Researcher: The target is a FeoA-like domain-containing protein from Spirochaetia, associated with ferrous iron transport: MPLSFAQVGETRKVLSLQGDDMLKQHLLDLGFVAGQTVQIIGNSNQGLILSIKGVRLALNRGLAHRINVA

The starting binder is an antibody Fv, numbered sequentially along each chain: VH: EVQLVESGGGLVQPGGSLRLSCATSGYTFSSYHIHWMRQAPGKGLEWVAGISPYYGYTSHNQRFMDRFTISVDKSTSTAYMQMNSLRAEDTAVYYCARLVHLRDEGSRSYTDVWGQGTLVTVSS VL: DIQMTQSPSSLSASVGDRVTITCRASQDISKRLNWYQQKPGKAPKLLIYYASSLQSGVPSRFSGSGSGTDYTLTISSLQPEDFATYYCQQRYGGLRTFGQGTKVEIK

In silico complex, binder last:
């Protein structure tokens, strides 16, 4: 399912990425590789707040929708 | 010539706030990411945060929690870092730098041009 | 978090010496490692990216090598302008972590 549908407090596992090659490279560089776990920390009017491997990310809903999780 | 110039550093009391600016020129602003690093006096380098002007996402080192927030103004080709709840241990030179990302080899990513730095001193 | 350990913390060398600095990661970082040089009062300057690729304008006496957890910066013939502090930086995933630095001093 898209990461944008995950609820605050959940931990999800990355399955795949959608988008053009440049966007996929940026998401891979942020750590969104298959099998990587991501924690949903919160929501804001600027998007989804995530924690992944010591980094806190703020992704807008469009970007979060490009990340498929288990 | 690619240039990044930091400003907004200065002396501030503990608990105070500062807004740092990173004025850029000589390249297409939205084509590169902007990252902030810091270096306490006599200490090593530490990554603080990064922003993608094109994709609009931000990333932050979790050790700073939510005290530092970065943003951009595309119309002026300027990045900002808002620093709140400052502590004595935040005293450092703060650098902005342009991040290059090489598509062909996937995860290659480095800061190729740095500003001169701006000193933030949090009084004891 | 990925820990980066540089060795040595400092060294003294003469002009013309071969200098080797190592950086060890606490886990495999798949060559996602950069080397920076910093002189006092100046911003860091990129030397090497992706473990072994030389940045444009950097003298060929600088070289990088390594994979997995172990990485090396080599200066084949030290010059007077090479006395500086050197930092490795990992960027595996989104987090960026610098080593503590290696100060290269004149003997």
């Amino acid at each position: 399912m898209p990461l944008s549908f995950a609820q605050v407090g959940e931990t999800r596992k990355v399955l795949s990425l959608q988008g053009d090659d440049m966007l996929k490279q940026h998401l891979l560089d942020l750590g969104f590789v298959a099998g990587q776990t991501v924690q949903i920390i919160g929501n804001s009017n600027q998007g989804l707040i995530l924690s992944i491997k010591g980094v806190r990310l703020a992704l807008n809903r469009g970007l979060a929708h490009r990340i498929n999780v288990a | 010539e690619v240039q990044l110039v930091e400003s907004g550093g200065g002396l501030v009391q503990p608990g105070g706030s500062l807004r740092l600016s990173c004025a850029t020129s000589g390249y297409t602003f939205s084509s590169y990411h902007i990252h902030w690093m810091r270096q306490a006096p006599g200490k090593g380098l530490e990554w603080v945060a990064g922003i993608s002007p094109y994709y609009g996402y931000t990333s932050h080192n979790q050790r700073f929690m939510d005290r530092f927030t970065i943003s951009v103004d595309k119309s002026t080709s300027t990045a900002y870092m808002q620093m709140n709840s400052l502590r004595a241990e935040d005293t450092a030179v703060y650098y902005c730098a342009r991040l290059v990302h090489l598509r062909d080899e996937g995860s290659r990513s480095y800061t190729d041009v740095w500003g001169q730095g701006t000193l933030v001193t949090v009084s004891s | 978090d990925i820990q980066m350990t540089q060795s040595p913390s400092s060294l003294s060398a003469s002009v013309g010496d071969r200098v080797t600095i190592t950086c060890r990661a606490s886990q495999d970082i798949s060559k996602r490692l950069n080397w920076y040089q910093q002189k006092p009062g100046k911003a860091p300057k990129l030397l090497i990216y992706y473990a072994s690729s030389l940045q444009s304008g950097v003298p060929s006496r600088f070289s990088g090598s390594g994979s997995g957890t172990d990485y090396t910066l080599t200066i084949s013939s030290l010059q007077p302008e090479d006395f500086a502090t050197y930092y490795c930086q990992q960027r595996y995933g989104g987090l960026r972590t610098f080593g503590q630095g290696t100060k290269v001093e004149i003997k």

How does it sit?

Modeller: All structures and binding effects here are computed, not measured, and may be mistaken. Heavy-chain Thr58, His60 and Gln62 make backbone hydrogen bonds with target Ala58, Arg56 and Gly54. Heavy-chain His33, Tyr55, Tyr57 and His101 surround His26 on a target helix. Nearby, target Asp29 forms a salt bridge with light-chain Arg91.

Researcher: Following light-chain Gly94 to Thr, how does binding compare?

Modeller: It is predicted to be far worse than for the parent sequence, meaning the best design so far. Glycine makes a backbone hydrogen bond with target Asp29, whereas the mutant has no reliable pose. A branched side chain may not fit.

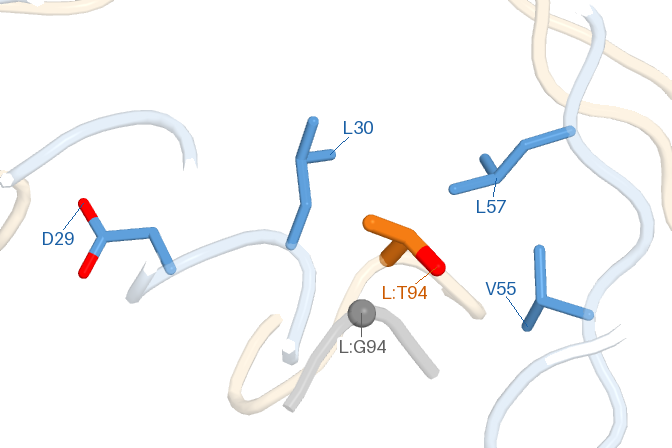
Light-chain Gly94 to Thr, with the old residue gray, the new orange, and target Asp29, Leu30, Val55 and Leu57 blue. Dashes in these pictures mark polar contacts in a single prediction; the text counts only contacts that most of the models share.

Researcher: What happens with heavy-chain Tyr55 to Asn?

Modeller: Predicted binding deteriorates sharply. Tyrosine rests against target Leu23 and His26 and hydrogen-bonds to the Leu23 backbone. The mutant cannot be placed confidently; small, polar asparagine presumably cannot cover that surface.

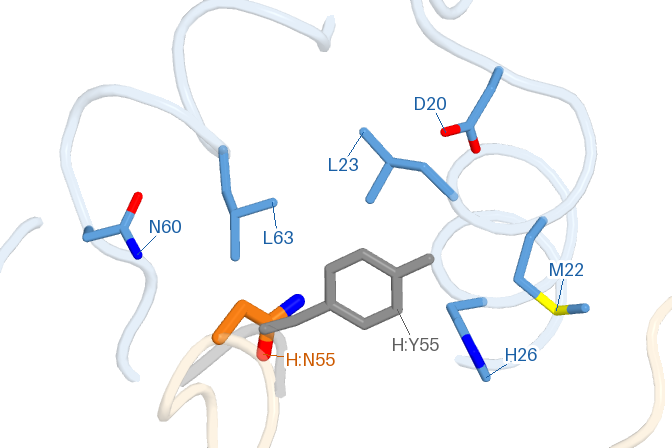
Heavy-chain Tyr55 to Asn, overlaid on the parent pose near target Leu23, His26 and Asn60.

Researcher: Are heavy-chain Tyr55 to Thr, Tyr57 to Asp and Ser107 to Lys, with light-chain Gly94 to Arg, likely to strengthen binding?

Modeller: No, they are expected to weaken it greatly. Both tyrosine rings against target His26 disappear and no dependable pose emerges, though no single swap can be blamed.

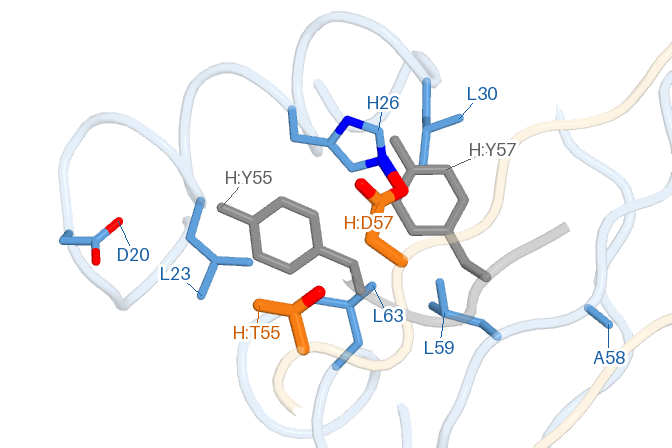
Heavy-chain Tyr55 to Thr and Tyr57 to Asp, near target Leu23, His26 and Leu30.

Researcher: How does a mutant with heavy-chain Tyr55 to Ala and Arg103 to Phe, plus light-chain Gly93 to Arg, compare?

Modeller: Its modelled binding is far worse, and its placement uncertain. Besides the tyrosine ring, it gives up the arginine's salt bridge to target Asp21, and adds bulk where glycine skims target Asp29 to Gly31.

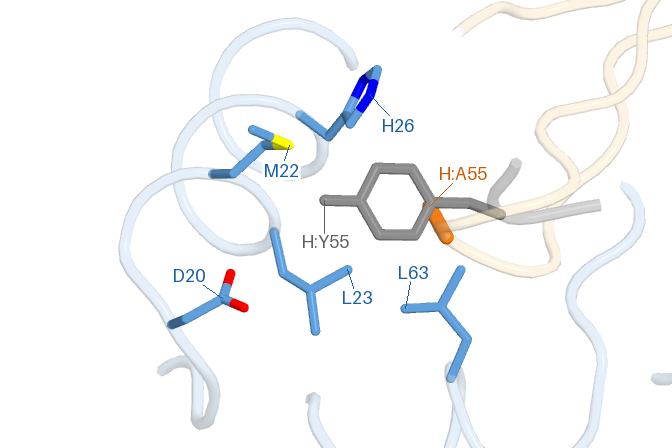
Heavy-chain Tyr55 to Ala, near target Leu23 and His26.

Researcher: What does light-chain Gly94 to Asn do?

Modeller: Predicted binding falls steeply, with no trustworthy pose to show whether the backbone bond to target Asp29 survives. Since unbranched asparagine fares like threonine, the loop may need glycine's smallness or backbone freedom.

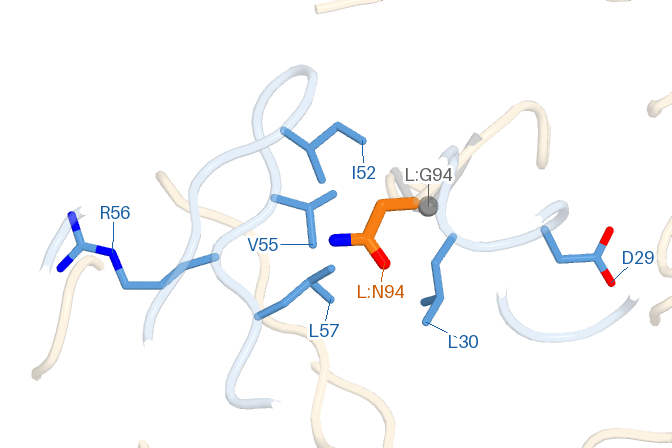
Light-chain Gly94 to Asn, overlaid on the parent pose near target Asp29, Leu30 and Val55.

Researcher: Would heavy-chain Tyr55 to Ile and Thr58 to His, with light-chain Arg91 to Thr, help?

Modeller: No, computed binding is much weaker, and the pose unresolved. Losing the aromatic ring or the arginine's salt bridge to target Asp29 could matter, as could disturbing the backbone pairing with target Ala58.

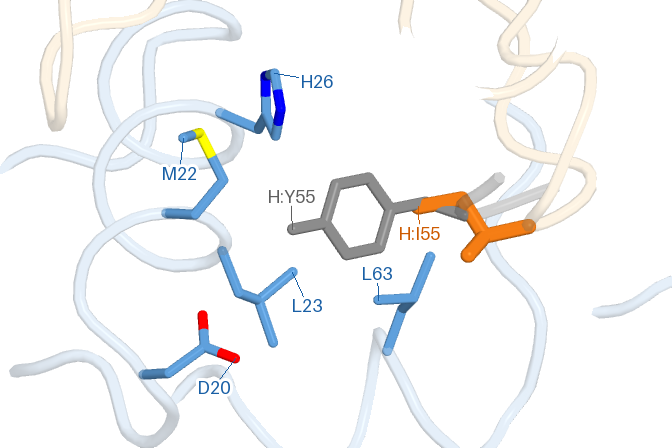
Heavy-chain Tyr55 to Ile, overlaid on the parent pose near target Leu23 and His26.

Researcher: After light-chain Arg96 to Lys, how does the binder compare?

Modeller: It is predicted to bind better, and becomes the parent sequence. Arginine has no lasting target contact, but lysine forms a salt bridge with target Asp29 and hydrogen-bonds to its backbone. Its smaller charged tip may fit more easily. Heavy-chain Ser109 also gains a bond to Asp29, while light-chain Gly94 loses its own.

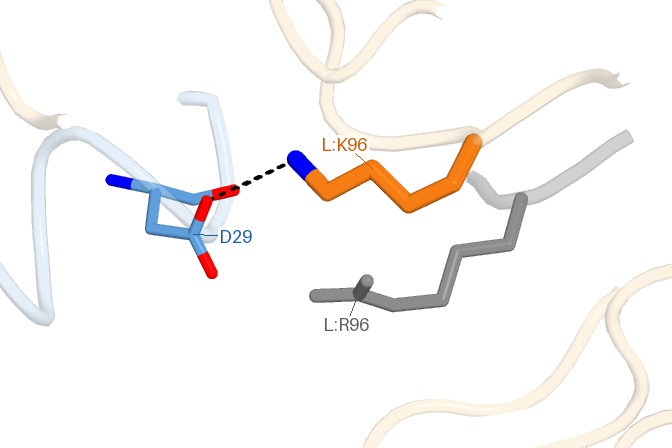
Light-chain Arg96 to Lys, beside target Asp29.

Researcher: What happens with heavy-chain Tyr55 to Lys?

Modeller: Binding is expected to deteriorate greatly, and no clear pose emerges. Tyrosine now lies against target Leu23, His26 and Leu63, a largely nonpolar patch that probably suits a ring better than a flexible, charged chain.

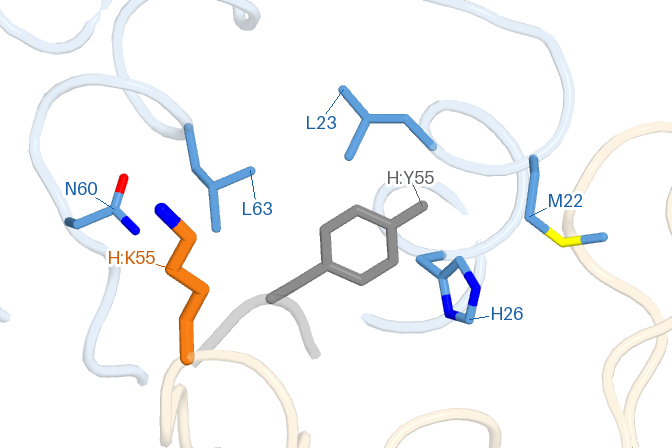
Heavy-chain Tyr55 to Lys, overlaid on the parent pose near target Leu23, His26 and Leu63.

Researcher: Is heavy-chain His101 to Phe likely to strengthen binding?

Modeller: Yes, that is the prediction, and the swap is kept. Histidine hydrogen-bonds to target His26 and Asp29; phenylalanine gives up those bonds and lies against Gln25, His26 and Asp29. A larger nonpolar ring may cover this helix face better and shed water more easily.

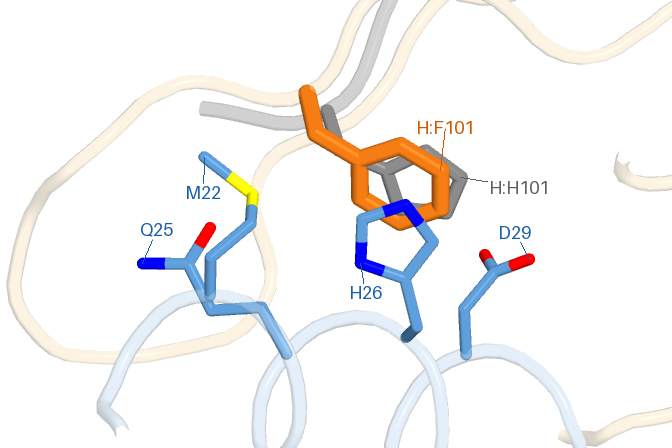
Heavy-chain His101 to Phe, near target Met22, Gln25, His26 and Asp29.

Researcher: How does heavy-chain Tyr57 to Ile compare?

Modeller: It is predicted to bind worse than the parent sequence. Isoleucine retains contact with target Leu30, Leu59 and Leu63 but loses His26, suggesting that the ring's reach matters alongside hydrophobicity.

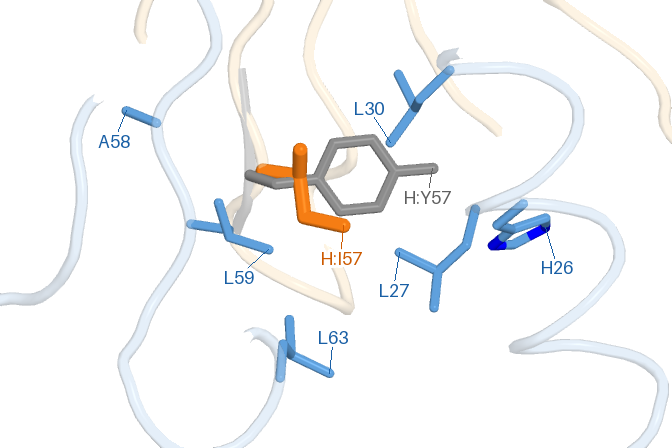
Heavy-chain Tyr57 to Ile, near target His26, Leu30, Leu59 and Leu63.

Researcher: What happens with heavy-chain His33 to Gln, Gly106 to Pro and Ser109 to Thr?

Modeller: Predicted binding improves, and all three carry forward. Glutamine preserves a hydrogen bond to target His26, proline has no persistent contact, and threonine loses serine's bond to target Asp29. Heavy-chain Asp66 gains contact with target Arg56, but the contacts do not clearly explain the improvement.

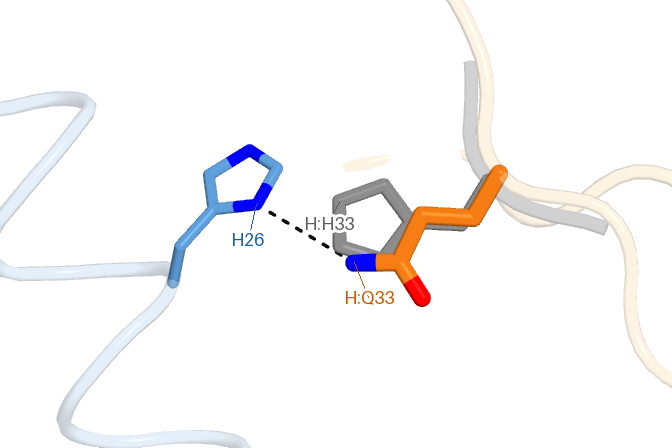
Heavy-chain His33 to Gln, beside target His26.

Researcher: Would heavy-chain Tyr57 to Asp and Phe101 to Tyr, with light-chain Gly94 to Asp and Leu95 to Glu, strengthen binding?

Modeller: No, modelled binding is far weaker, without a credible pose. The new acids may be poorly suited to the target leucines under Tyr57 and to target Val55 under Leu95, and could repel target Asp29.

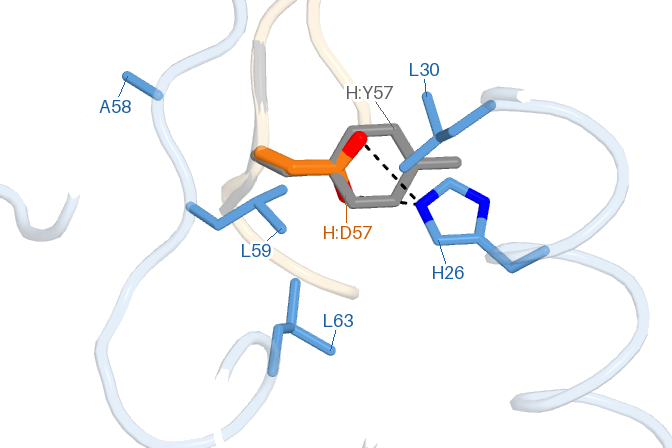
Heavy-chain Tyr57 to Asp, near target His26, Leu30, Leu59 and Leu63.

Researcher: How does the binder fare with heavy-chain Ser52 to Val and Tyr55 to Lys, plus light-chain Gly94 to Arg?

Modeller: Far worse in predicted binding, with no settled placement. Serine only grazes target His26. The lysine swap is already damaging alone, so the other two are hard to judge.

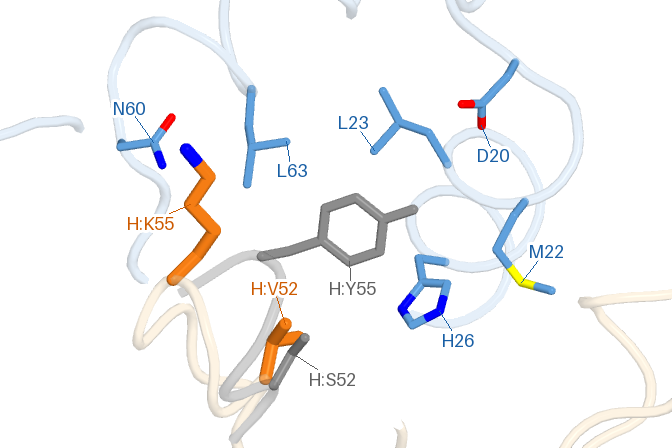
Heavy-chain Tyr55 to Lys and Ser52 to Val, overlaid on the parent pose near target Leu23 and His26.

Researcher: What does light-chain Lys96 to Asn do?

Modeller: Computed binding deteriorates sharply. Lysine's salt bridge and hydrogen bond to target Asp29 vanish, and the shorter, neutral asparagine makes no stable contact. Taken with arginine's result, this suggests that both charge and shape matter.

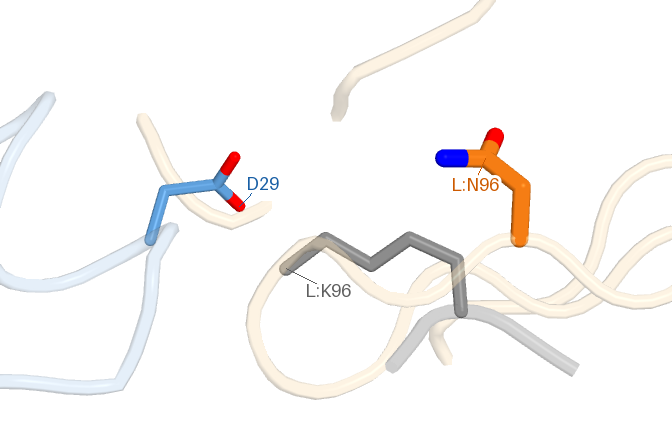
Light-chain Lys96 to Asn, with target Asp29.

Researcher: Are heavy-chain Gly56 to Trp and Leu99 to Met, with light-chain Gly94 to Glu and Leu95 to Tyr, likely to help?

Modeller: No, binding is predicted to weaken greatly, and the pose is indeterminate. Both glycines lightly brush the target, so large replacements may crowd it, while tyrosine may disturb leucine's fit against target Val55.

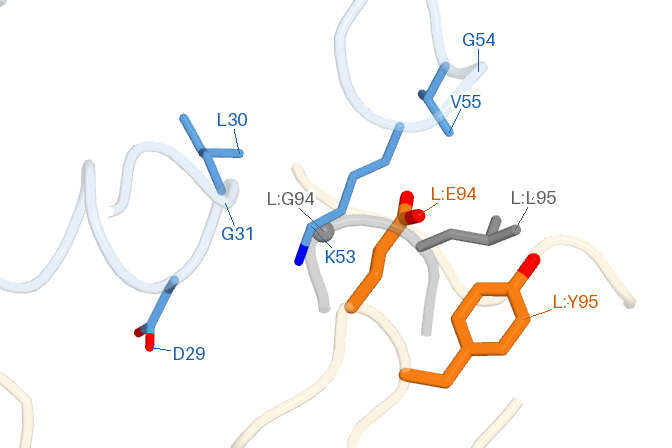
Light-chain Gly94 to Glu and Leu95 to Tyr, near target Asp29, Leu30 and Val55.

Researcher: Following heavy-chain Ser59 to Arg and Ser107 to Gly, with light-chain Gly94 to Ala and Leu95 to Ile, how does binding compare?

Modeller: It is predicted to be far worse. Yet arginine gains a salt bridge to target Asp29, and alanine and isoleucine both touch target Val55, although heavy-chain position 107 loses its bond to target Gln25. These contacts do not explain so large a drop.

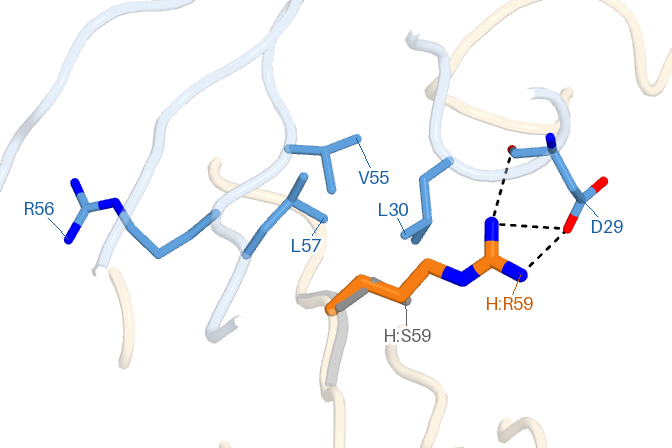
Heavy-chain Ser59 to Arg, near target Asp29, Leu30 and Val55.

Researcher: What happens with heavy-chain Leu102 to Val?

Modeller: Expected binding stays about level, so the parent sequence stands. Leucine has no consistent contact and valine only grazes target Gln25. A new bond from heavy-chain Thr109 to target Asp29 brings no evident benefit.

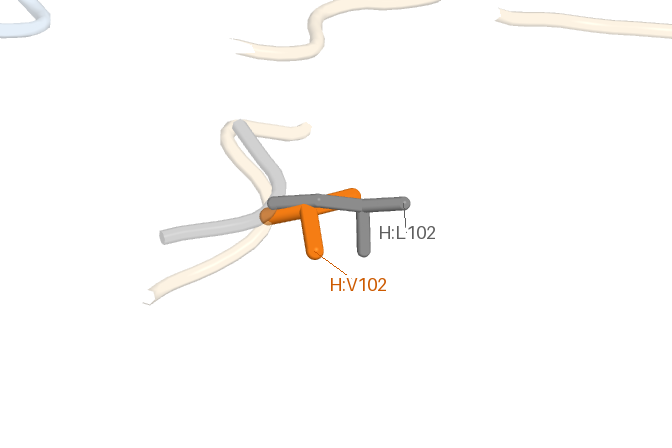
Heavy-chain Leu102 to Val, with no target residue close enough to draw.

Researcher: Are heavy-chain Gln33 to Pro, Leu102 to Val, Glu105 to Lys and Ser107 to Gly likely to strengthen binding?

Modeller: Yes, predicted binding improves, and all four are kept. Proline rests against target His26 in place of glutamine's hydrogen bond. The valine backbone bonds to target Gln25 as serine's bond is lost, while lysine and glycine merely skim it. Heavy-chain Asp104 gains a backbone bond to target Asp21, despite their like charges. No swap can be credited separately.

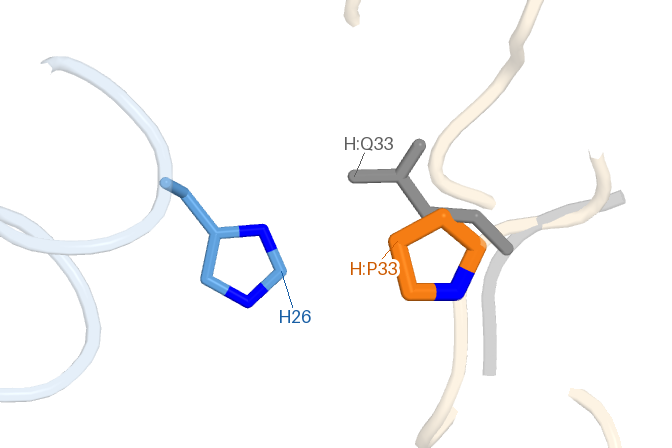
Heavy-chain Gln33 to Pro, beside target His26.

Researcher: Which design is best overall?

Modeller: That mutant, with a confidently modelled interface and far better predicted binding than the start: VH: EVQLVESGGGLVQPGGSLRLSCATSGYTFSSYPIHWMRQAPGKGLEWVAGISPYYGYTSHNQRFMDRFTISVDKSTSTAYMQMNSLRAEDTAVYYCARLVFVRDKPGRTYTDVWGQGTLVTVSS VL: DIQMTQSPSSLSASVGDRVTITCRASQDISKRLNWYQQKPGKAPKLLIYYASSLQSGVPSRFSGSGSGTDYTLTISSLQPEDFATYYCQQRYGGLKTFGQGTKVEIK

It carries light-chain Lys96 and heavy-chain Pro33, Phe101, Val102, Lys105, Pro106, Gly107 and Thr109.

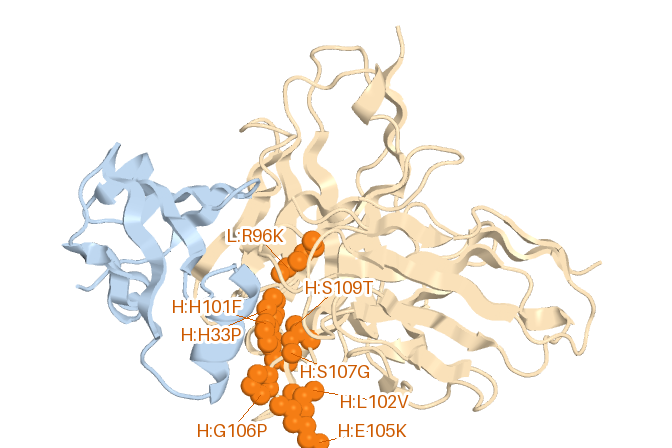
The final complex, with target pale blue, binder pale orange and side chains that differ from the start as orange spheres.

Researcher: What does this target want from a binder?

Modeller: The predictions favor aromatic rings around target His26 and its neighboring leucines, supplied by heavy-chain Tyr55, Tyr57 and Phe101. They favor well-placed positive charge at target Asp29, particularly light-chain Lys96 alongside Arg91. The best design also preserves backbone pairing through heavy-chain positions 58, 60 and 62, and covers target Val55 with heavy-chain Trp47 and light-chain Leu95, though no single swap tests those roles.

They disfavor trading the two tyrosines for smaller or charged residues, shortening and neutralizing light-chain Lys96, or replacing light-chain Gly94, where every mutant with a side chain fares far worse.